The target is a cupin type-2 domain-containing protein from Thermotogota.

Target sequence: MKKVNMKELPVIFQKEGIKAKRIYDREAAQANIITIEPGYTLPLHTVPVDIFMFVLEGKGRFTIGDECFELTKHELIEGPKDVPHGIENTGNDPLKVLVVKTPRG

Starting binder: MDRLFRQLRRVRTDQDLFRLWQAVDRTIERRARGRARERFGRQLLAIMAAFGMGAELEDTKADLRRFMRELRRYLRRYGPPPR

Every structure and binding outcome here is a computed prediction, with no laboratory measurement behind it.

## Step 1: Glu56 to Ile

We began in a binder loop with Glu56 to Ile. The glutamate formed a salt bridge with the target's Lys101. Predicted engagement of the target waned sharply, so the starting design remained our template, the best design so far. The variant could not be placed reliably, probably because isoleucine offers the lysine no opposite charge.

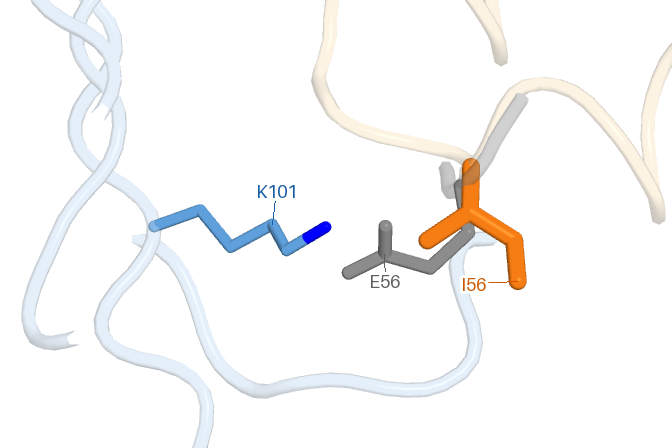
Glu56 to Ile beside the target's Lys101, with the old side chain in gray, the new one in orange and target residues in blue. The close-ups each come from a single predicted structure, whose polar contacts are dashed; a bond that most other predictions lack is treated as absent in the text.

## Step 2: Leu45 to Trp

Leu45 to Trp replaced a residue in the binder's third helix that lay against the target's Phe13, Lys15 and Pro43. Predicted binding was worse than the template's. Tryptophan kept those partners and reached the target's Ile18, but the binder's Gly54 lost its backbone hydrogen bond to target Lys101. Perhaps the bulky ring shifted the fit.

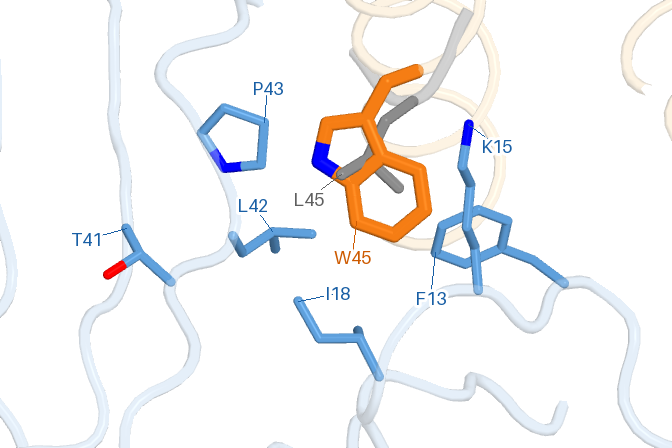
Leu45 to Trp among the target's Phe13, Lys15, Ile18 and Pro43.

## Step 3: Ala49 to Gln

One turn along came Ala49 to Gln, where the alanine nestled against the target's Leu42 and His45. Probably, this left the binder binding far less tightly. No dependable arrangement emerged, suggesting that a spot suited to a methyl group had little room for glutamine.

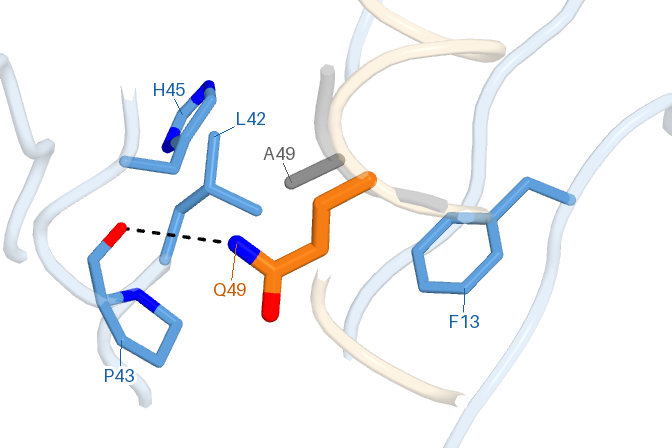
Ala49 to Gln near the target's Leu42 and His45.

## Step 4: Leu45 to Gln

Leu45 to Gln revisited the leucine resting on the target's Phe13, Lys15 and Pro43. With glutamine present, the binder's hold was expected to loosen. Only the Pro43 contact survived. Taken with tryptophan, this suggested a preference for a medium-sized, nonpolar side chain.

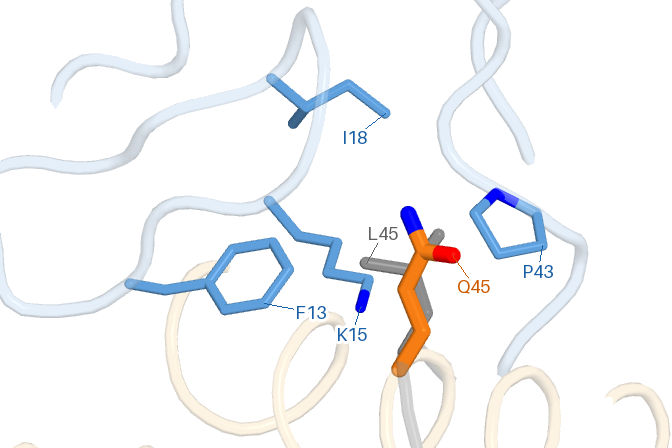
Leu45 to Gln with the target's Phe13, Lys15 and Pro43.

## Step 5: Gly54 to Phe

Gly54 to Phe altered a loop residue whose backbone hydrogen-bonded to the target's Lys101. For this variant, the computed affinity declined, and its position on the target was uncertain. Glycine permits tight turns and close approaches, either of which phenylalanine may have hindered.

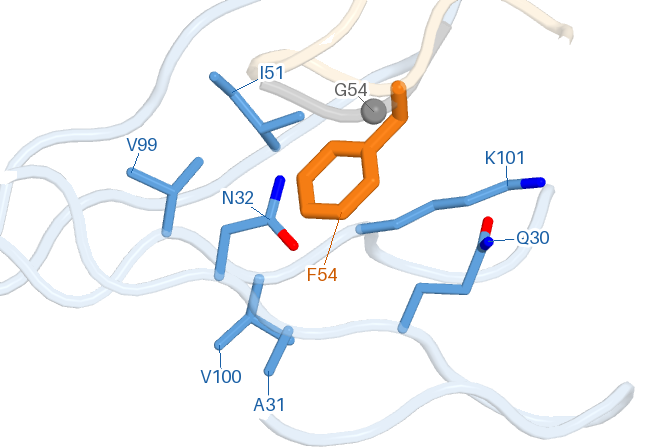
Gly54 to Phe near the target's Asn32, Val99 and Lys101.

## Step 6: Asp14 to Gly

In the binder's second helix, we tried Asp14 to Gly. The aspartate touched the target's Ile12 and formed a salt bridge with its Arg22, though the target's like-charged Asp25 lay close. With glycine, the modelled binder held the target much less firmly. No convincing complex formed. Losing the charge pair was a likely cause, and glycine also tends to destabilize helices.

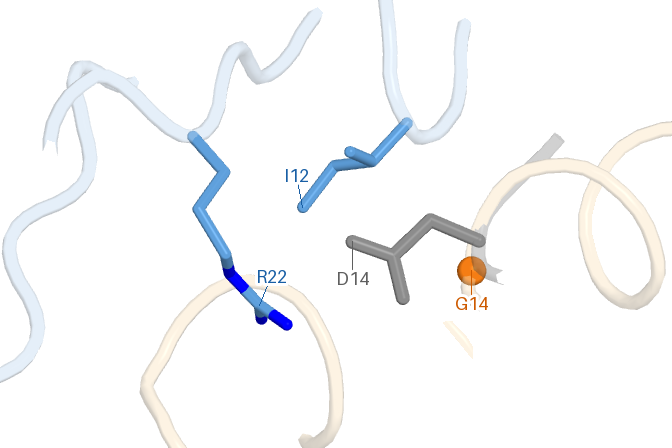
Ile12 and Arg22 of the target beside Asp14 to Gly.

## Step 7: Ala46 to Val

Ala46 to Val changed a third-helix residue that only grazed the target's Pro43, Leu44 and His45. Predicted engagement intensified, and this variant became the template. Valine settled against Pro43 and His45. The binder's Arg42 also met Pro43, while its Leu45 left the target's Phe13. The added methyl groups plausibly filled spare space against this target loop.

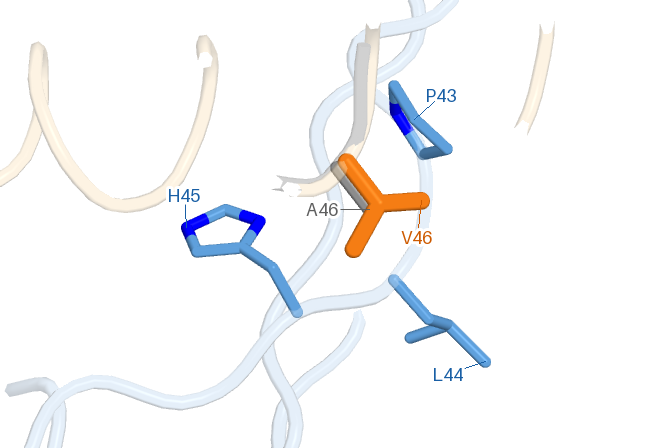
Ala46 to Val along the target's Pro43, Leu44 and His45.

## Step 8: Met53 to Phe

Next came Met53 to Phe. This third-helix methionine sat in a pocket formed by the target's Ile34, Leu42, His45, Met53 and Val99. Modelled binding fell below the template's. Phenylalanine additionally reached the target's Ile51, His85 and Ile87. The binder's Leu45 regained target Phe13, while its Arg42 left target Pro43. The extra contacts did not explain the outcome, though a rigid ring may fit less comfortably than flexible methionine.

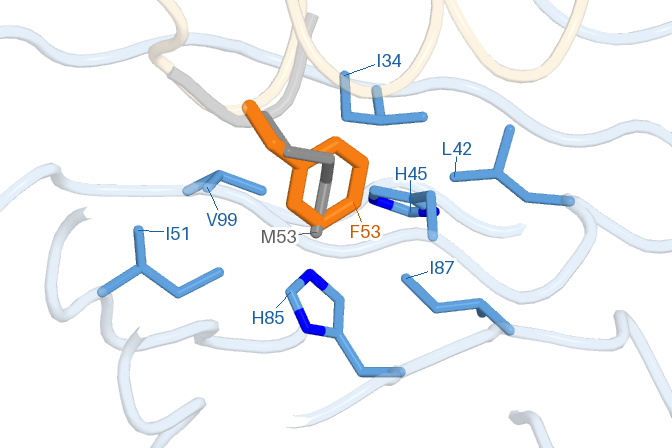
Met53 to Phe among the target's Ile34, Leu42, His45, Ile51, His85, Ile87 and Val99.

## Step 9: Ala50 to Phe

Ala50 to Phe enlarged a third-helix residue that lightly brushed the target's His45, Thr46 and Val47. The replacement probably left the binder binding much less tightly. It yielded no trustworthy placement, so the light contact may not have meant room for a ring.

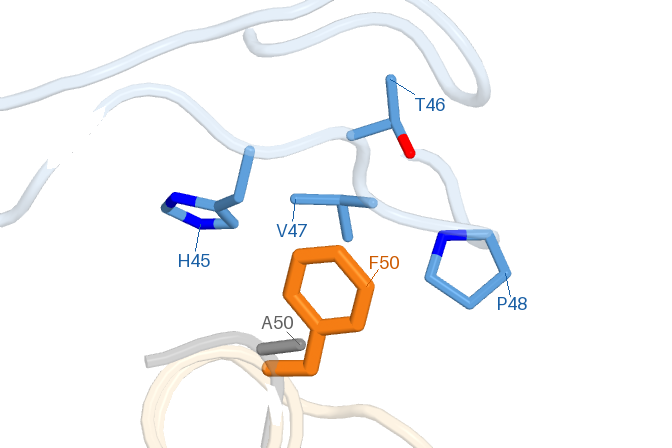
Ala50 to Phe beside the target's His45, Thr46, Val47 and Pro48.

## Step 10: Ala55 to Lys

Back in the binder's loop, Ala55 to Lys replaced a residue that just skimmed the target's Val47. With lysine present, the hold was predicted to tighten, and we carried it into the template. Lysine grazed the target's Val47 and Pro48, and the binder's Trp21 gained a hydrogen bond to the backbone of target Ile12. No salt bridge appeared, and these modest changes left the cause unclear.

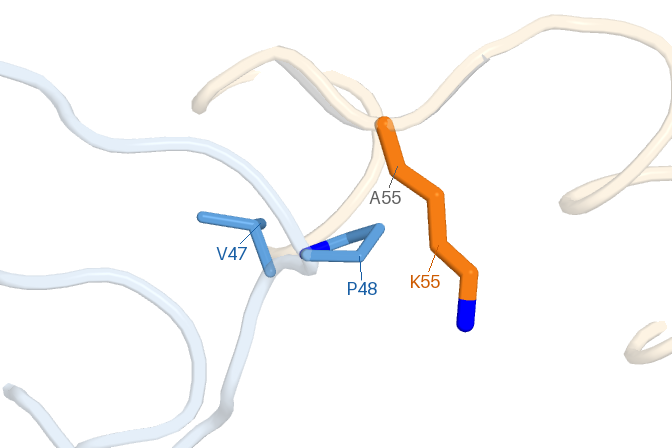
Ala55 to Lys next to the target's Val47 and Pro48.

## Step 11: Trp21 to Phe

Trp21 to Phe changed that same second-helix tryptophan, which also leaned on the target's Phe13. The computed affinity improved, giving us a new template. Phenylalanine kept the Phe13 contact without the hydrogen bond to the target's Ile12. That bond was apparently dispensable, and the smaller ring may have fitted more easily.

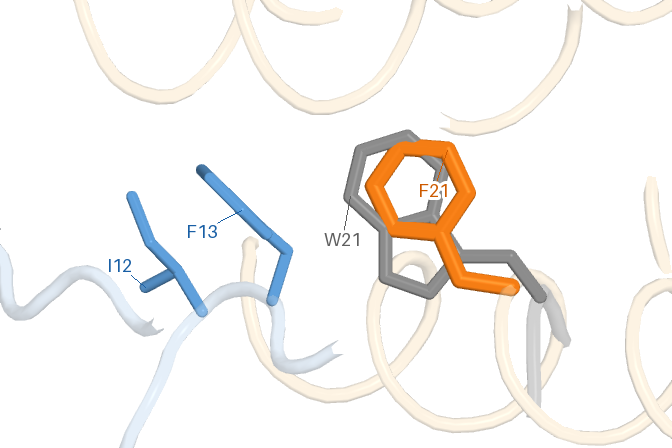
Trp21 to Phe with the target's Ile12 and Phe13.

## Step 12: Ala49 to Met

Ala49 to Met returned to the alanine tucked against the target's Leu42 and His45. With methionine, the modelled binder held on far less firmly. The side chain also reached the target's Phe13, Ile18 and Pro43. The binder's Leu45 took over from its Phe21 against target Phe13, and its Glu56 gained a salt bridge to target Arg104. Since methionine is nonpolar, bulk seemed the likelier problem it shared with glutamine.

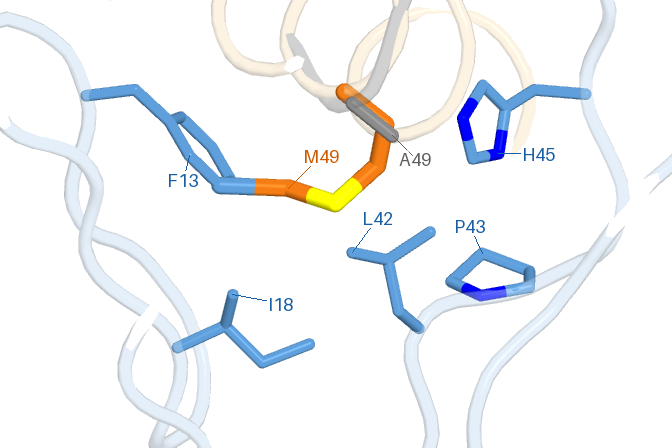
Ala49 to Met among the target's Phe13, Ile18, Leu42, Pro43 and His45.

## Step 13: Glu56 to Tyr

Glu56 to Tyr again replaced the loop's salt-bridge partner for the target's Lys101. Predicted engagement waned. Tyrosine made only glancing contact with the target's Lys101, Arg104 and Gly105. As with isoleucine, the missing negative charge was the likely cost.

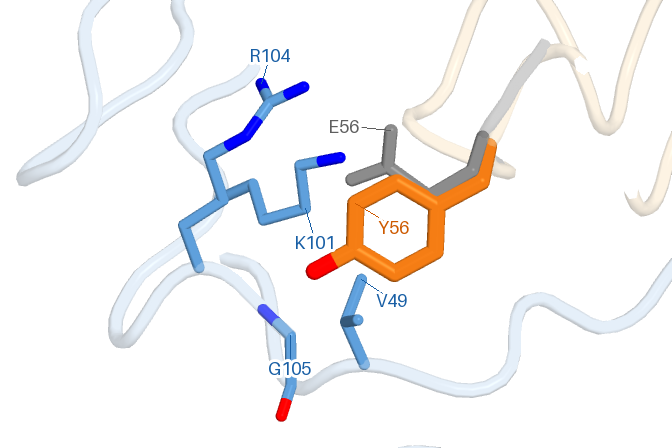
Glu56 to Tyr near the target's Lys101, Arg104 and Gly105.

## Step 14: Arg42 to Ile

Arg42 to Ile concerned a third-helix residue that by now scarcely touched the target's Pro43. Binding was predicted to be worse than the template's. Isoleucine made no lasting contact with the target. So faint a loss explained little, although arginine may also have supported the helix.

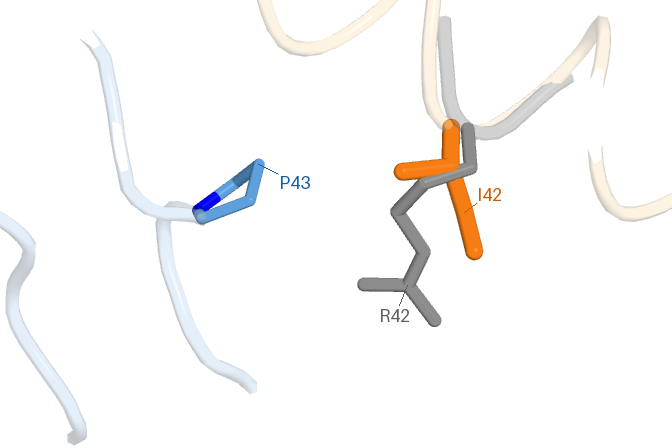
Arg42 to Ile opposite the target's Pro43.

## Step 15: Asp25 to Thr

In the binder's second helix, Asp25 to Thr replaced a residue that lay against the target's Lys15 and formed a salt bridge with it. Probably, the binder now bound far less tightly. Threonine hardly reached the lysine, suggesting that the charge pair had been an important anchor.

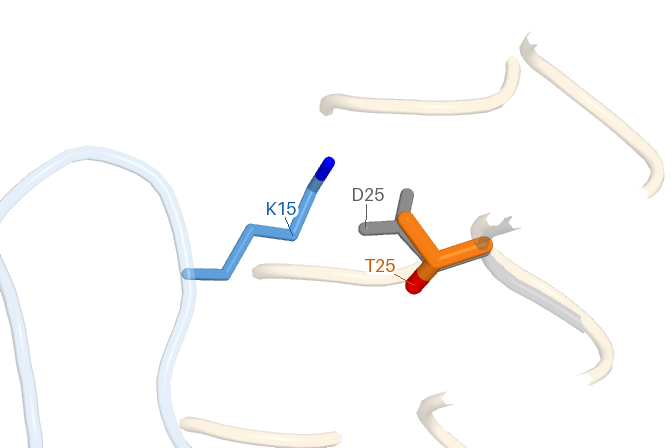
The binder's Asp25 to Thr facing the target's Lys15.

## Step 16: Ala49 to Ile

Ala49 to Ile put a branched side chain where alanine met the target's Leu42 and His45. With it present, the hold was expected to loosen. Isoleucine added the target's Phe13 and Pro43, but the binder's Val46 lost target His45 and its Met53 lost target Leu42. The extra volume seemed to pry its neighbours away.

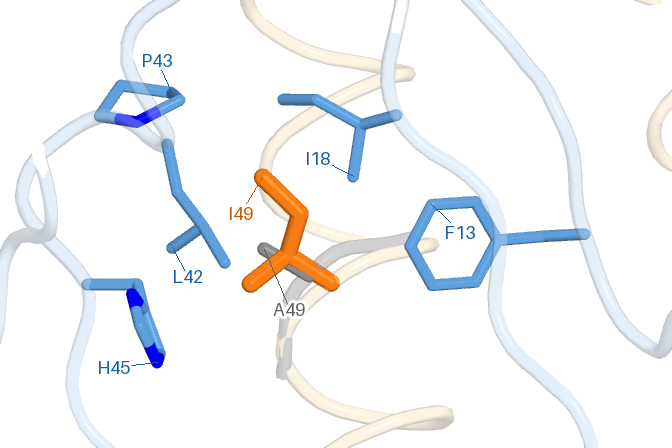
Ala49 to Ile amid the target's Phe13, Leu42, Pro43 and His45.

## Step 17: Ala49 to Lys

Ala49 to Lys brought a long, charged side chain to the same site on the target's Leu42 and His45. The computed affinity declined steeply, with no reliable placement of the binder. Every larger residue tried here had fared worse than alanine, pointing to limited space, and burying a charge may have added to the cost.

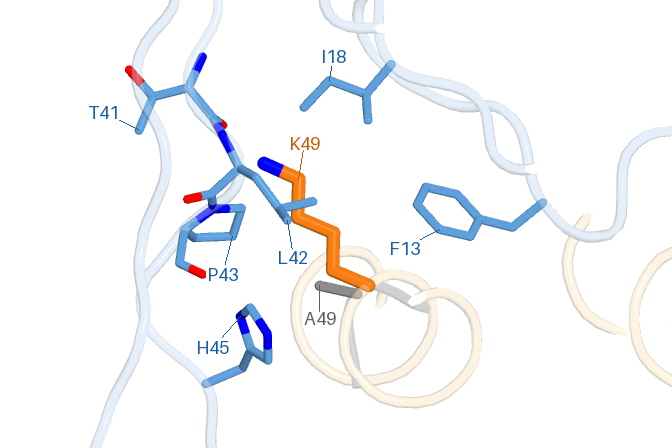
Ala49 to Lys, laid onto the earlier design's pose, near the target's Leu42 and His45.

## Step 18: Asp14 to Asn

Asp14 to Asn kept the shape of the residue that touched the target's Ile12 and paired with its Arg22, while removing the charge. The modelled binder held the target less firmly. Asparagine only brushed both partners. As with glycine, losing the salt bridge apparently outweighed any relief from repulsion by the target's Asp25.

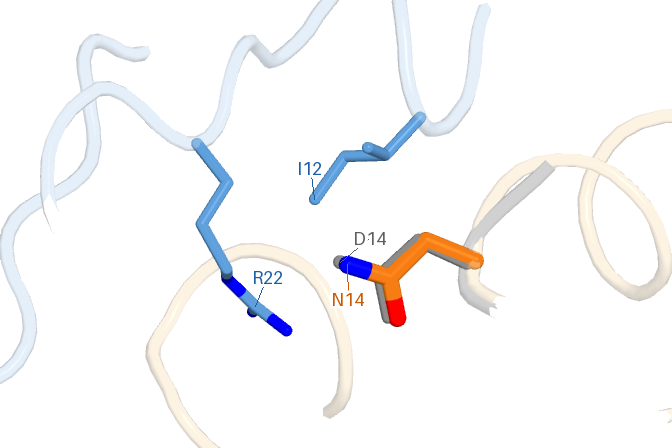
Asp14 to Asn alongside the target's Ile12 and Arg22.

## Step 19: Asp25 to Asn

The binder's Asp25 to Asn neutralized the salt-bridge partner of the target's Lys15. Predicted engagement waned. Asparagine still hydrogen-bonded to the lysine, perhaps explaining a milder loss than threonine's, but seemed unable to make up for the charge.

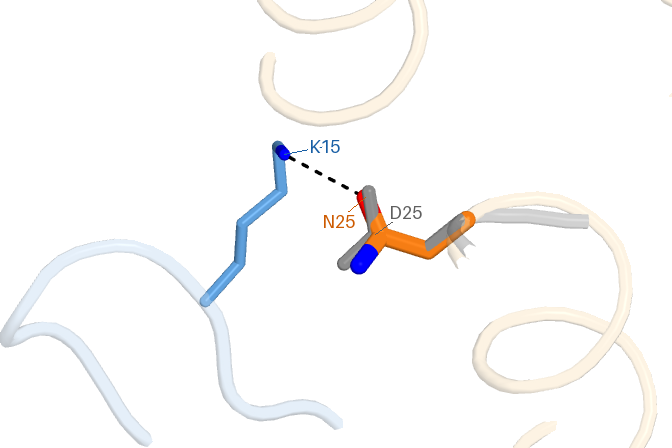
The binder's Asp25 to Asn beside the target's Lys15.

## What the predictions favored

The best design carried Ala46 to Val, Ala55 to Lys and Trp21 to Phe. It was predicted to bind far better than the starting binder, with a confidently modelled interface.

Final binder: MDRLFRQLRRVRTDQDLFRLFQAVDRTIERRARGRARERFGRQLLVIMAAFGMGKELEDTKADLRRFMRELRRYLRRYGPPPR

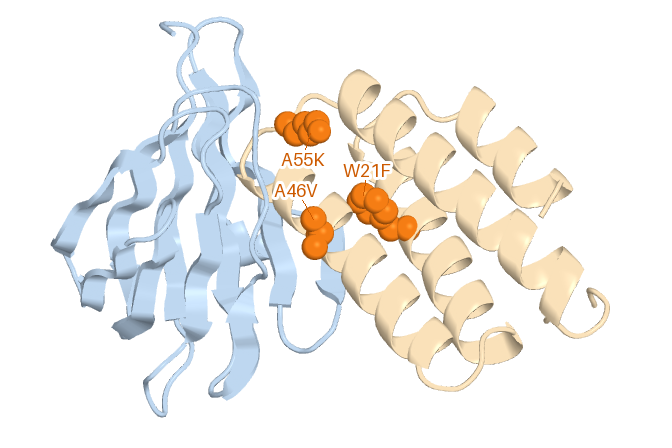
The final complex, with the target in pale blue, the binder in pale orange and side chains that differ from the start as orange spheres.

The predictions favored acidic side chains at binder positions 14, 25 and 56, facing the target's Arg22, Lys15 and Lys101, respectively. They also favored closely fitted nonpolar residues: Phe21 on the target's Phe13, Leu45 on its Lys15 and Pro43, Val46 on its Pro43 and His45, and Met53 in its largely hydrophobic pocket. Lysine was preferred at binder position 55, by the target's Pro48, for uncertain reasons, as was arginine at 42.

The binder's Gln15, Phe18, Met48, Phe51 and Gly52 also carried the interface, through packing or backbone hydrogen bonds, but were never varied.

Above all, the predictions favored keeping the binder's Ala49, Ala50 and Gly54 small, and avoiding neutral replacements for its three salt-bridging acids or large rings at positions 45 and 53. Touching more of the target often came with weaker predicted binding.